Student: What is the target, and where is its site?

Tutor: It is a DUF1801 domain-containing protein from Planctomycetia, possibly just one domain. The site spans several strands, nearby loops and a stretch of helix.

Student: The target sequence is MVDLDLRKLSAPIEALRPEIKQAYANLDRKWEAIADCLKPVPVAVSYAYFQDEGDFDCLVWQKWNGKKRICIQVNVFKQQSAYGGGDYETTTTPYEEWSAEQRAYMLRHVPGLFEAAEKQTREFIEQTKN

The starting binder, a nanobody numbered sequentially along its chain, is QVQLQESGGGLVQPGGSLRLSCAASGSTYWITLRGWYRQPPGKQREWVATIFDNGRINYADSVKGRFAISRDNAKNTVYLQMNDLKPEDTAVYYCNALYNAENSWGQGTQVTVSS

Backbone model:
């Protein structure tokens, strides 16, 4: 059996620490730039990117702690025995609280968020014409 | 806030059809999705169908191929066309709307499938 030398095995990973730190910083800058592009949008925006039966997750542009932020909104349908029915439990998490992997993954949904933002902004503008 | 009103329920024979309507009023501009749920007698409310603001549609397996969800944006109304109805489709049908993380429900409309 080969002896495990964790220092030797981990040394190439330890050497990557500065690049890992830079990758985190790059992801933060990307998400801040995306948020900057959404600042002109006058309304809250939701883009549903995942569904499993009645459960769904959205990438949202909405007020969070006093400031509009890009967040993941998780919507889980829960049964309520006292009511005889069910309702959604919703959890909202701003991008600053996501893991680095999730920040990278969620970039694929940015086009859908911007498409939703344009549509909802146009609908807002149209309603103001009356 | 969004206010929802279902209509179109009733008594129908097995194999029959009904069309439910869900009219939305109030602040309707930013609705992300609309859906239908049902509560069979003595059972918990269950998901039936969802239509998203981009037009994507999903159905529960038990109704796929028999039910069709659609919308008319000019009337702020979502429909559920129910075909080939079966006794197990008997339930109170509720619509919902998700707006800005807030979920709204209608009061329900009764559908009874019985000979």
């Amino acid at each position: 059996m080969v002896d495990l030398d964790l220092r030797k095995l981990s040394a190439p990973i330890e050497a990557l620490r500065p690049e890992i730190k830079q990758a985190y910083a790059n992801l933060d800058r990307k998400w801040e730039a995306i948020a900057d592009c959404l600042k002109p949008v006058p309304v809250a925006v939701s883009y549903a990117y995942f569904q499993d039966e009645g459960d769904f997750d959205c990438l949202v542009w909405q007020k969070w702690n006093g400031k509009k932020r890009i967040c993941i909104q998780v919507n889980v349908f829960k049964q309520q025995s006292a009511y005889g029915g069910g309702d959604y439990e919703t959890t909202t998490t701003p991008y600053e609280e996501w893991s680095a992997e999730q920040r990278a993954y969620m970039l694929r949904h940015v086009p859908g968020l911007f498409e939703a933002a344009e549509k909802q902004t146009r609908e807002f503008i149209e309603q103001t014409k009356n | 806030q969004v206010q929802l009103q279902e209509s179109g329920g009733g008594l129908v024979q097995p194999g029959g059809s009904l069309r439910l309507s869900c009219a939305a009023s109030g602040s309707t501009y930013w609705i992300t999705l609309r859906g239908w749920y049902r509560q069979p007698p003595g059972k918990q409310r269950e998901w039936v169908a969802t239509i998203f603001d981009n037009g994507r549609i999903n159905y529960a397996d038990s109704v796929k191929g028999r039910f069709a969800i659609s919308r008319d944006n000019a009337k702020n109304t979502v429909y559920l066309q129910m075909n080939d109805l079966k006794p197990e489709d008997t339930a109170v049908y509720y619509c919902n709307a998700l707006y800005n993380a807030e979920n709204s429900w209608g009061q329900g409309t009764q559908v009874t499938v019985s000979s």

Tutor: All structures and binding effects here are model predictions, so experiments might show otherwise. Each design mutates the best binder so far, the incumbent, and is compared with it.

Student: Is combining p.Thr50Tyr and p.Phe52Leu in CDR2 with p.Asn100Glu in CDR3 bad news for binding?

Tutor: No, it's predicted to be good news, and becomes the incumbent. Thr50 hydrogen-bonds to target Gln51, whereas the longer Tyr50 rests against target Gln51 and Gly54 and bonds to the backbone of Glu53 and Asp55. Leu52 keeps target Ala48 and Gln51 and adds Phe56, while position 100 stays peripheral. Both CDR2 mutations plausibly help.

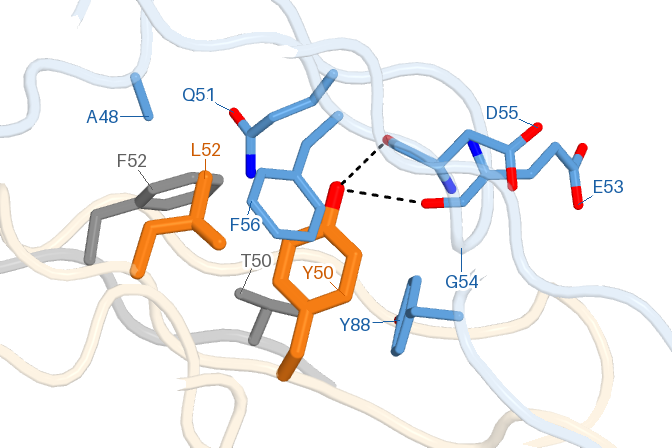
p.Thr50Tyr and p.Phe52Leu near target Gln51, Glu53 and Phe56, with old side chains gray, new ones orange and target residues blue. Only one of the repeated predictions is pictured each time, with dashes for its possible hydrogen bonds; a bond that most other predictions lack is treated as absent in the text.

Student: Tag the design with p.Thr32Val, p.Tyr50Ser and p.Glu100Asp: better, worse or tie.

Tutor: Worse, by prediction. Ser50 bonds to target Gln51 but gives up tyrosine's packing and backbone bonds, the likeliest cost. In CDR1, Val32 shifts from target Phe56 to Ser46, and Asp100 remains marginal.

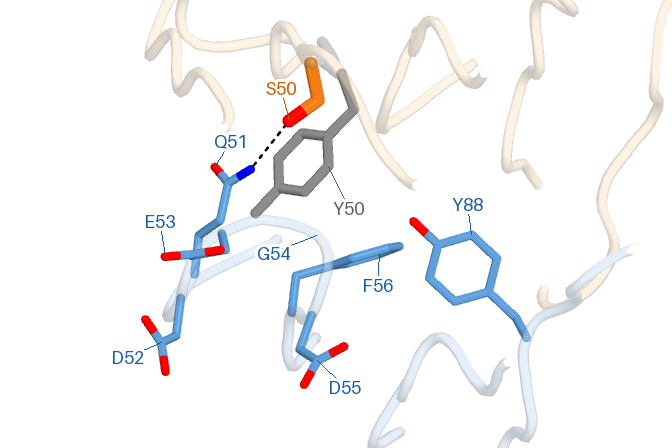
p.Tyr50Ser near target Gln51, Glu53 and Asp55.

Student: Is p.Thr32Ser with p.Asn103Phe worth pursuing?

Tutor: Yes, it is predicted to bind better, and both carry forward. In CDR3, Asn103 touches target Asp87 and Tyr88, bonding to the latter's backbone. Phe103 instead lies against target Phe56, Asn75 and Tyr88, an aromatic patch that should suit a ring. Ser32 trades target Phe56 for a hydrogen bond to Ser46, so credit may be shared.

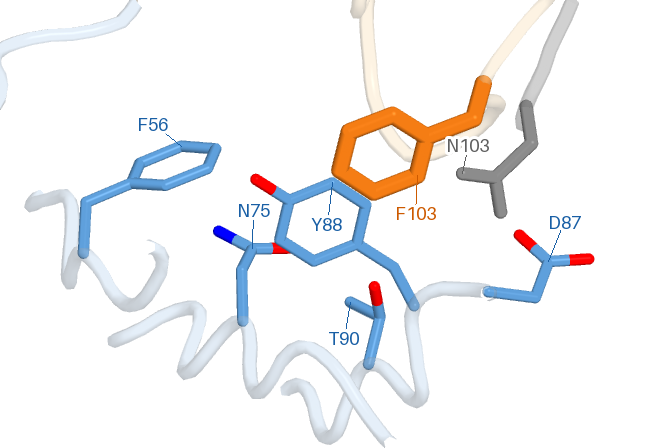
p.Asn103Phe near target Phe56, Asn75 and Tyr88.

Student: Do p.Ser32Lys, p.Leu52Tyr and p.Asp53Ile spell bad news?

Tutor: Yes, very bad in the prediction, with no reliable binding arrangement. Larger side chains may not fit where Ser32 meets target Ser46 and Leu52 meets target Ala48 and Phe56. Asp53 only grazes the target.

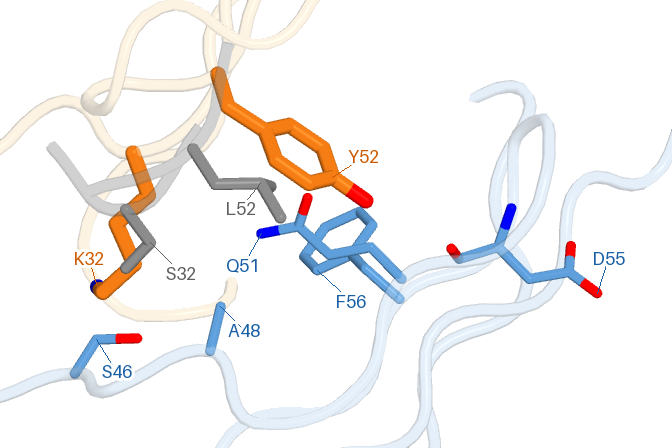
p.Leu52Tyr and p.Ser32Lys near target Ser46, Ala48 and Phe56.

Student: Better, worse or tie for p.Leu33Arg, p.Ile57Tyr and p.Asn58Gln?

Tutor: Far worse, as modelled, and the binder cannot be placed with confidence. Leu33 sits against target Phe56, probably a poor home for a charge. Asn58's bond to the target's Glu53 backbone is also at stake, while Ile57 hardly participates.

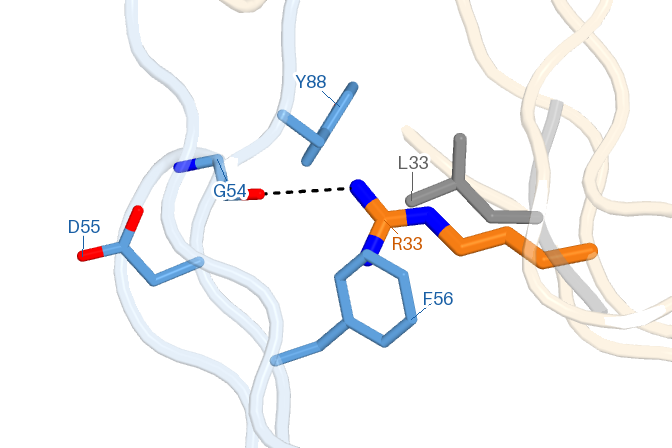
p.Leu33Arg near target Phe56 and Tyr88.

Student: Are p.Trp30Asn, p.Leu33Met and p.Asp53Asn worth pursuing together?

Tutor: Yes, predicted binding improves, making this the incumbent. Flexible, nonpolar Met33 keeps target Phe56 and also reaches Tyr88. Neutral Asn53 bonds to the target's Ser46 backbone, which aspartate only brushes. Asn30 exchanges tryptophan's contacts with target Ser46 and Gln120 for Val43. No mutation can be credited alone.

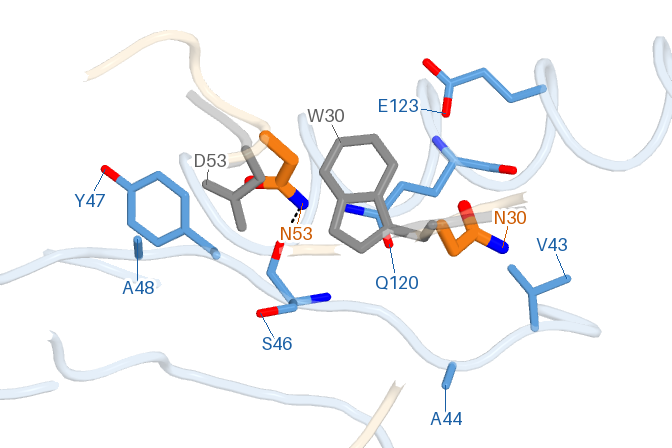
p.Trp30Asn and p.Asp53Asn near target Val43, Ser46 and Gln120.

Student: Is p.Tyr29Met with p.Asn30Gln bad news?

Tutor: No, neither good nor bad in the prediction, so the incumbent stays. Met29 retains target Phe124 but loses Val43 and Gln127, while Gln30 touches target Val43 as asparagine does. This edge seems tolerant.

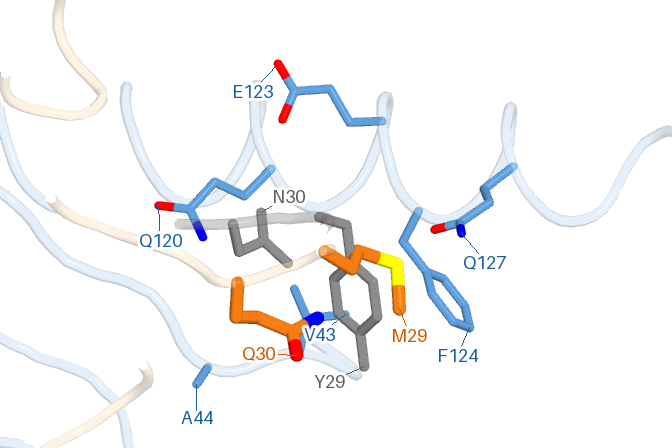
p.Tyr29Met and p.Asn30Gln near target Val43, Phe124 and Gln127.

Student: How would you tag p.Asn53Arg with p.Glu100Tyr?

Tutor: Predicted far worse, without a trustworthy complex. In the incumbent, Asn53 bonds to the target's Ser46 backbone, and Glu100 touches target Ala44 and bonds through its own backbone to Gln73. Either bulky replacement might crowd these strands and the adjoining loop.

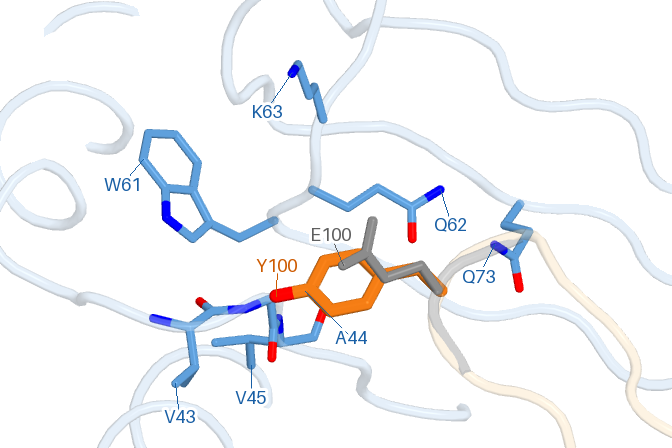
p.Glu100Tyr laid onto the earlier design's pose, near target Ala44, Gln62 and Gln73.

Student: Is p.Tyr50Trp with p.Phe103Asp worth pursuing?

Tutor: No, predicted binding is far worse, and no dependable arrangement emerges. Tryptophan lacks the hydroxyl Tyr50 can offer the target's backbone, and aspartate brings a charge to target Phe56 and Tyr88, near acidic Asp87. Either could be responsible.

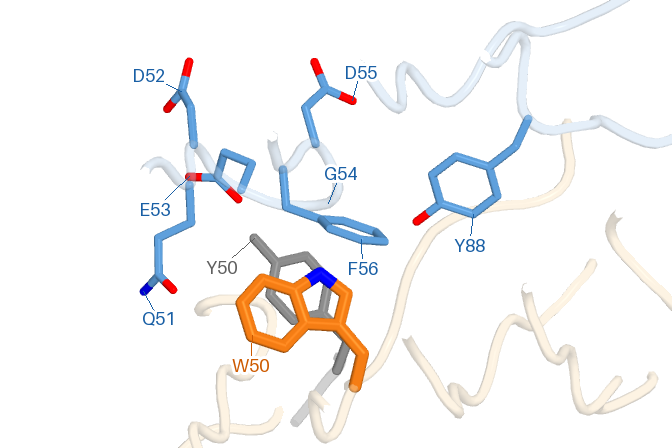
p.Tyr50Trp near target Glu53, Asp55 and Phe56.

Student: Are p.Met33Phe, p.Asn58Glu and p.Leu98Tyr bad news?

Tutor: Yes, the predicted loss is large. Phe33 holds no stable contact, and Tyr98 leaves target Phe56 to bond with Gln73. Glu58 loses the bond to the target's Glu53 backbone. Binder Leu52 also lets go of target Phe56, so uncovering that ring probably matters.

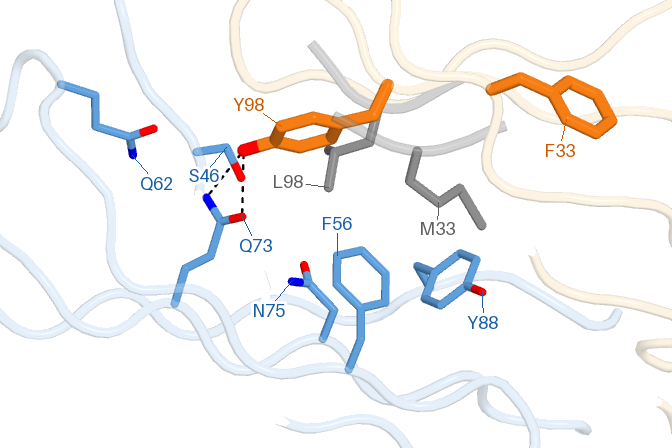
p.Leu98Tyr and p.Met33Phe near target Phe56, Gln73 and Tyr88.

Student: Which tag fits p.Thr28Val with p.Leu52Arg?

Tutor: Far worse, with the modelled placement uncertain. Thr28 merely skims target Gln127, so suspicion falls on arginine, which brings length and charge to Leu52's nonpolar seat on target Ala48 and Phe56.

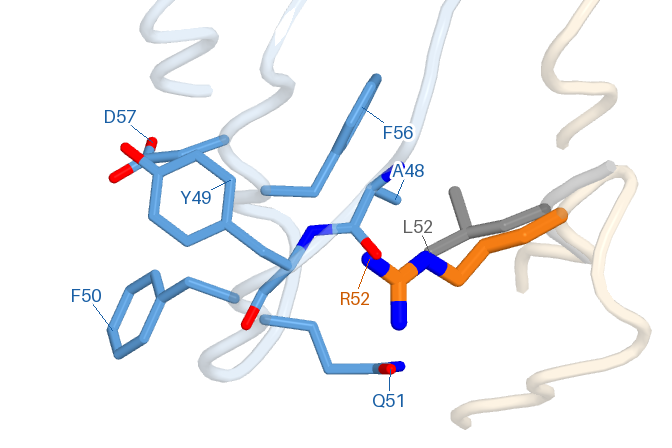
p.Leu52Arg laid onto the earlier design's pose, near target Ala48 and Phe56.

Student: Do p.Tyr29Thr, p.Arg56Lys and p.Phe103Asn merit pursuing?

Tutor: No, they are expected to weaken binding. Short Thr29 loses tyrosine's packing against target Val43, Phe124 and Gln127. Lys56 keeps arginine's contact with target Gln51. Asn103 regains its bond to the target's Tyr88 backbone but abandons Phe56 and Asn75, apparently a poor exchange.

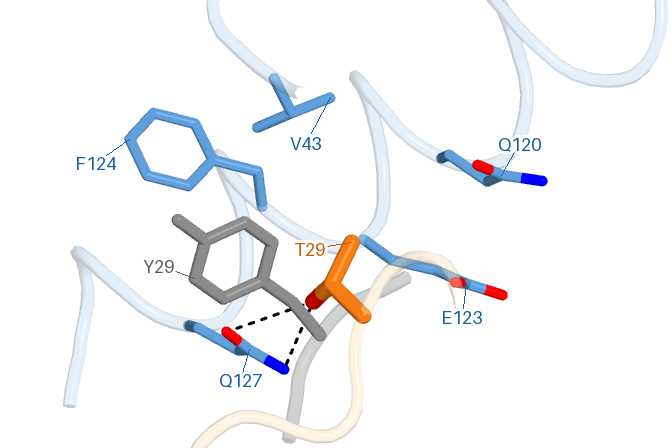
p.Tyr29Thr near target Val43, Phe124 and Gln127.

Student: Is p.Leu98Val with p.Phe103Leu bad news?

Tutor: Yes, according to the prediction. Val98 still touches target Phe56, but Leu103 reaches only target Tyr88, losing Phe56 and Asn75. Being nonpolar seems insufficient there without the ring's breadth.

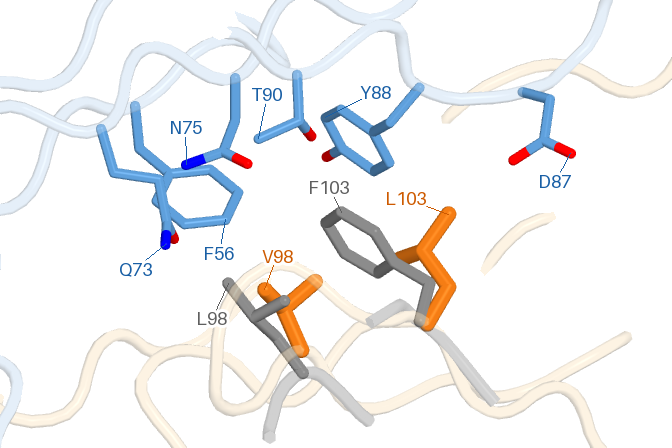
p.Phe103Leu and p.Leu98Val near target Phe56, Asn75 and Tyr88.

Student: Tag p.Tyr29Leu, p.Tyr50Thr and p.Phe103Asn together.

Tutor: Far worse, as computed. Leu29 keeps target Phe124 and Gln127 but drops Val43. Thr50 offers only a bond to target Gln51, and Asn103 touches only target Tyr88. Taking two rings off target Phe56 probably explains much of the loss.

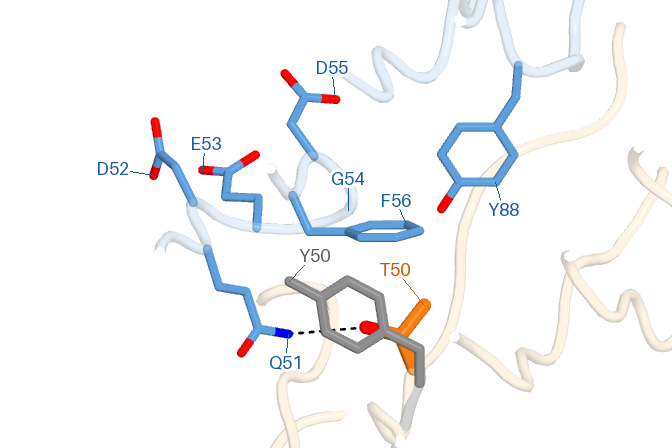
p.Tyr50Thr near target Gln51, Glu53 and Phe56.

Student: Is p.Asn30Tyr with p.Leu52Tyr worth pursuing?

Tutor: No, predicted binding is far worse, with no convincing complex. Position 30, beside target Val43, accommodates tryptophan in earlier designs, so Tyr52 is more suspect. Since the starting phenylalanine fits at 52, the hydroxyl may be the trouble near target Ala48 and Phe56.

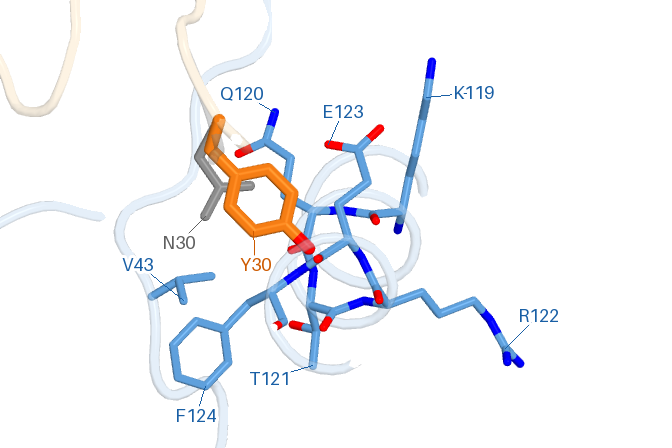
p.Asn30Tyr laid onto the earlier design's pose, near target Val43, Gln120 and Glu123.

Student: Are p.Asn30Arg, p.Tyr50Phe and p.Asn58Ser bad news?

Tutor: Yes, predicted binding drops. Arg30 still touches target Val43. Phe50 preserves the packing but, lacking a hydroxyl, loses the bonds to the target's Glu53 and Asp55 backbone. Ser58 also leaves that backbone for target Gln51. Together, these suggest the backbone bonds matter.

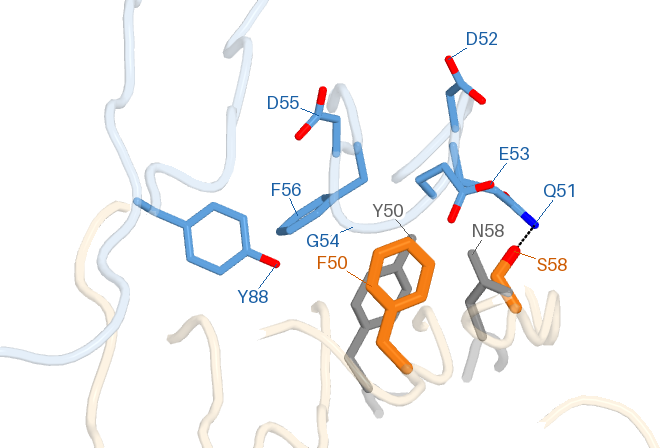
p.Tyr50Phe and p.Asn58Ser near target Gln51, Glu53 and Asp55.

Student: Better, worse or tie for p.Tyr50Asn with p.Leu98Phe?

Tutor: Worse, in the prediction. Phe98 keeps target Phe56 and adds Gln73 and Asn75, but Asn50 makes only a bond to target Gln51. The extra packing apparently cannot replace tyrosine's contacts.

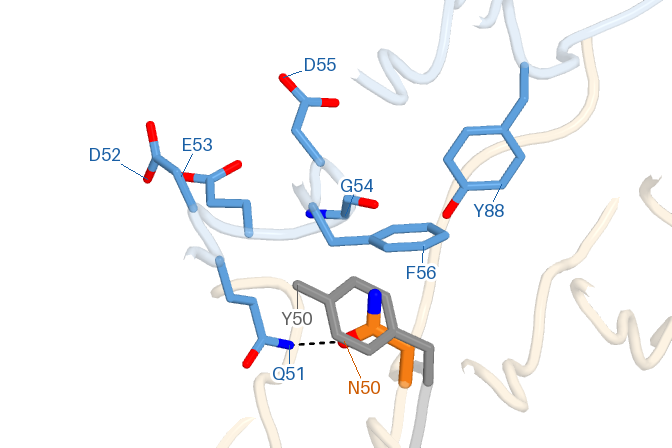
p.Tyr50Asn near target Gln51, Glu53 and Asp55.

Student: Are p.Asn30Ala, p.Arg56Leu and p.Ile57Asn worth pursuing?

Tutor: Not for binding, which is predicted to be about unchanged, so the incumbent stays. Ala30 loses target Val43, Leu56 keeps target Gln51, and Asn57 gains a bond to that glutamine through its own backbone. New bonds to target Gln120 and Gln127 elsewhere bring no net gain.

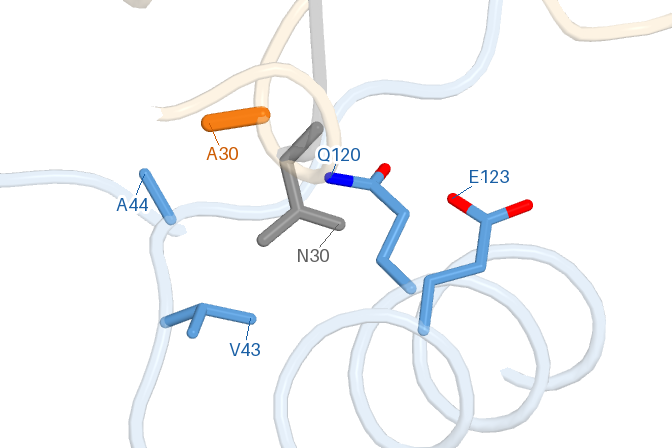
p.Asn30Ala near target Val43, Ala44 and Gln120.

Student: Which design is best overall?

Tutor: The one carrying p.Trp30Asn, p.Thr32Ser, p.Leu33Met, p.Thr50Tyr, p.Phe52Leu, p.Asp53Asn, p.Asn100Glu and p.Asn103Phe. It is predicted to bind far better than the start, with a confidently modelled interface.

Its sequence is QVQLQESGGGLVQPGGSLRLSCAASGSTYNISMRGWYRQPPGKQREWVAYILNNGRINYADSVKGRFAISRDNAKNTVYLQMNDLKPEDTAVYYCNALYEAEFSWGQGTQVTVSS

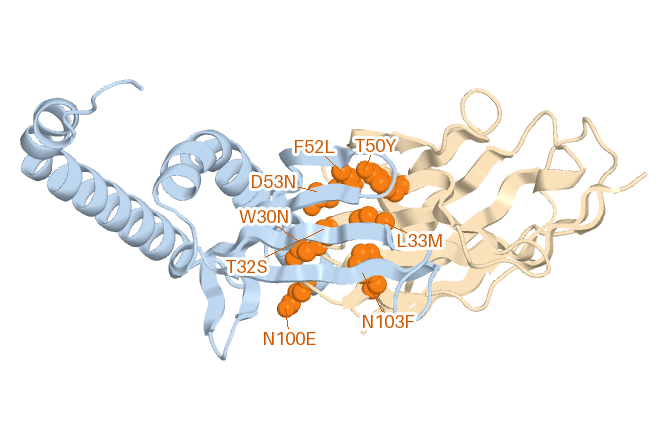
The whole final complex, with the target pale blue, the binder pale orange and side chains that differ from the start as orange spheres.

Student: So what does this target want from a binder?

Tutor: The predictions favor nonpolar cover over target Phe56 and Tyr88, from phenylalanine at binder position 103, methionine at 33 and leucine at 52 and 98. They favor tyrosine at 50, whose ring packs while its hydroxyl can reach the target's Glu53 and Asp55 backbone, and asparagines at 53 and 58 for further backbone bonds. Unmutated framework residues Tyr37, Arg45, Trp47 and Trp105 complete the interface around target Phe77, Gly86, Asp87 and Tyr88. Binder positions 30 and 56 look more forgiving.

Because mutations come in groups, individual effects remain inferences. Still, the predictions argue against replacing Tyr50, putting smaller or polar residues at 103, arginine or phenylalanine at 33, arginine or tyrosine at 52, and isoleucine or arginine at 53.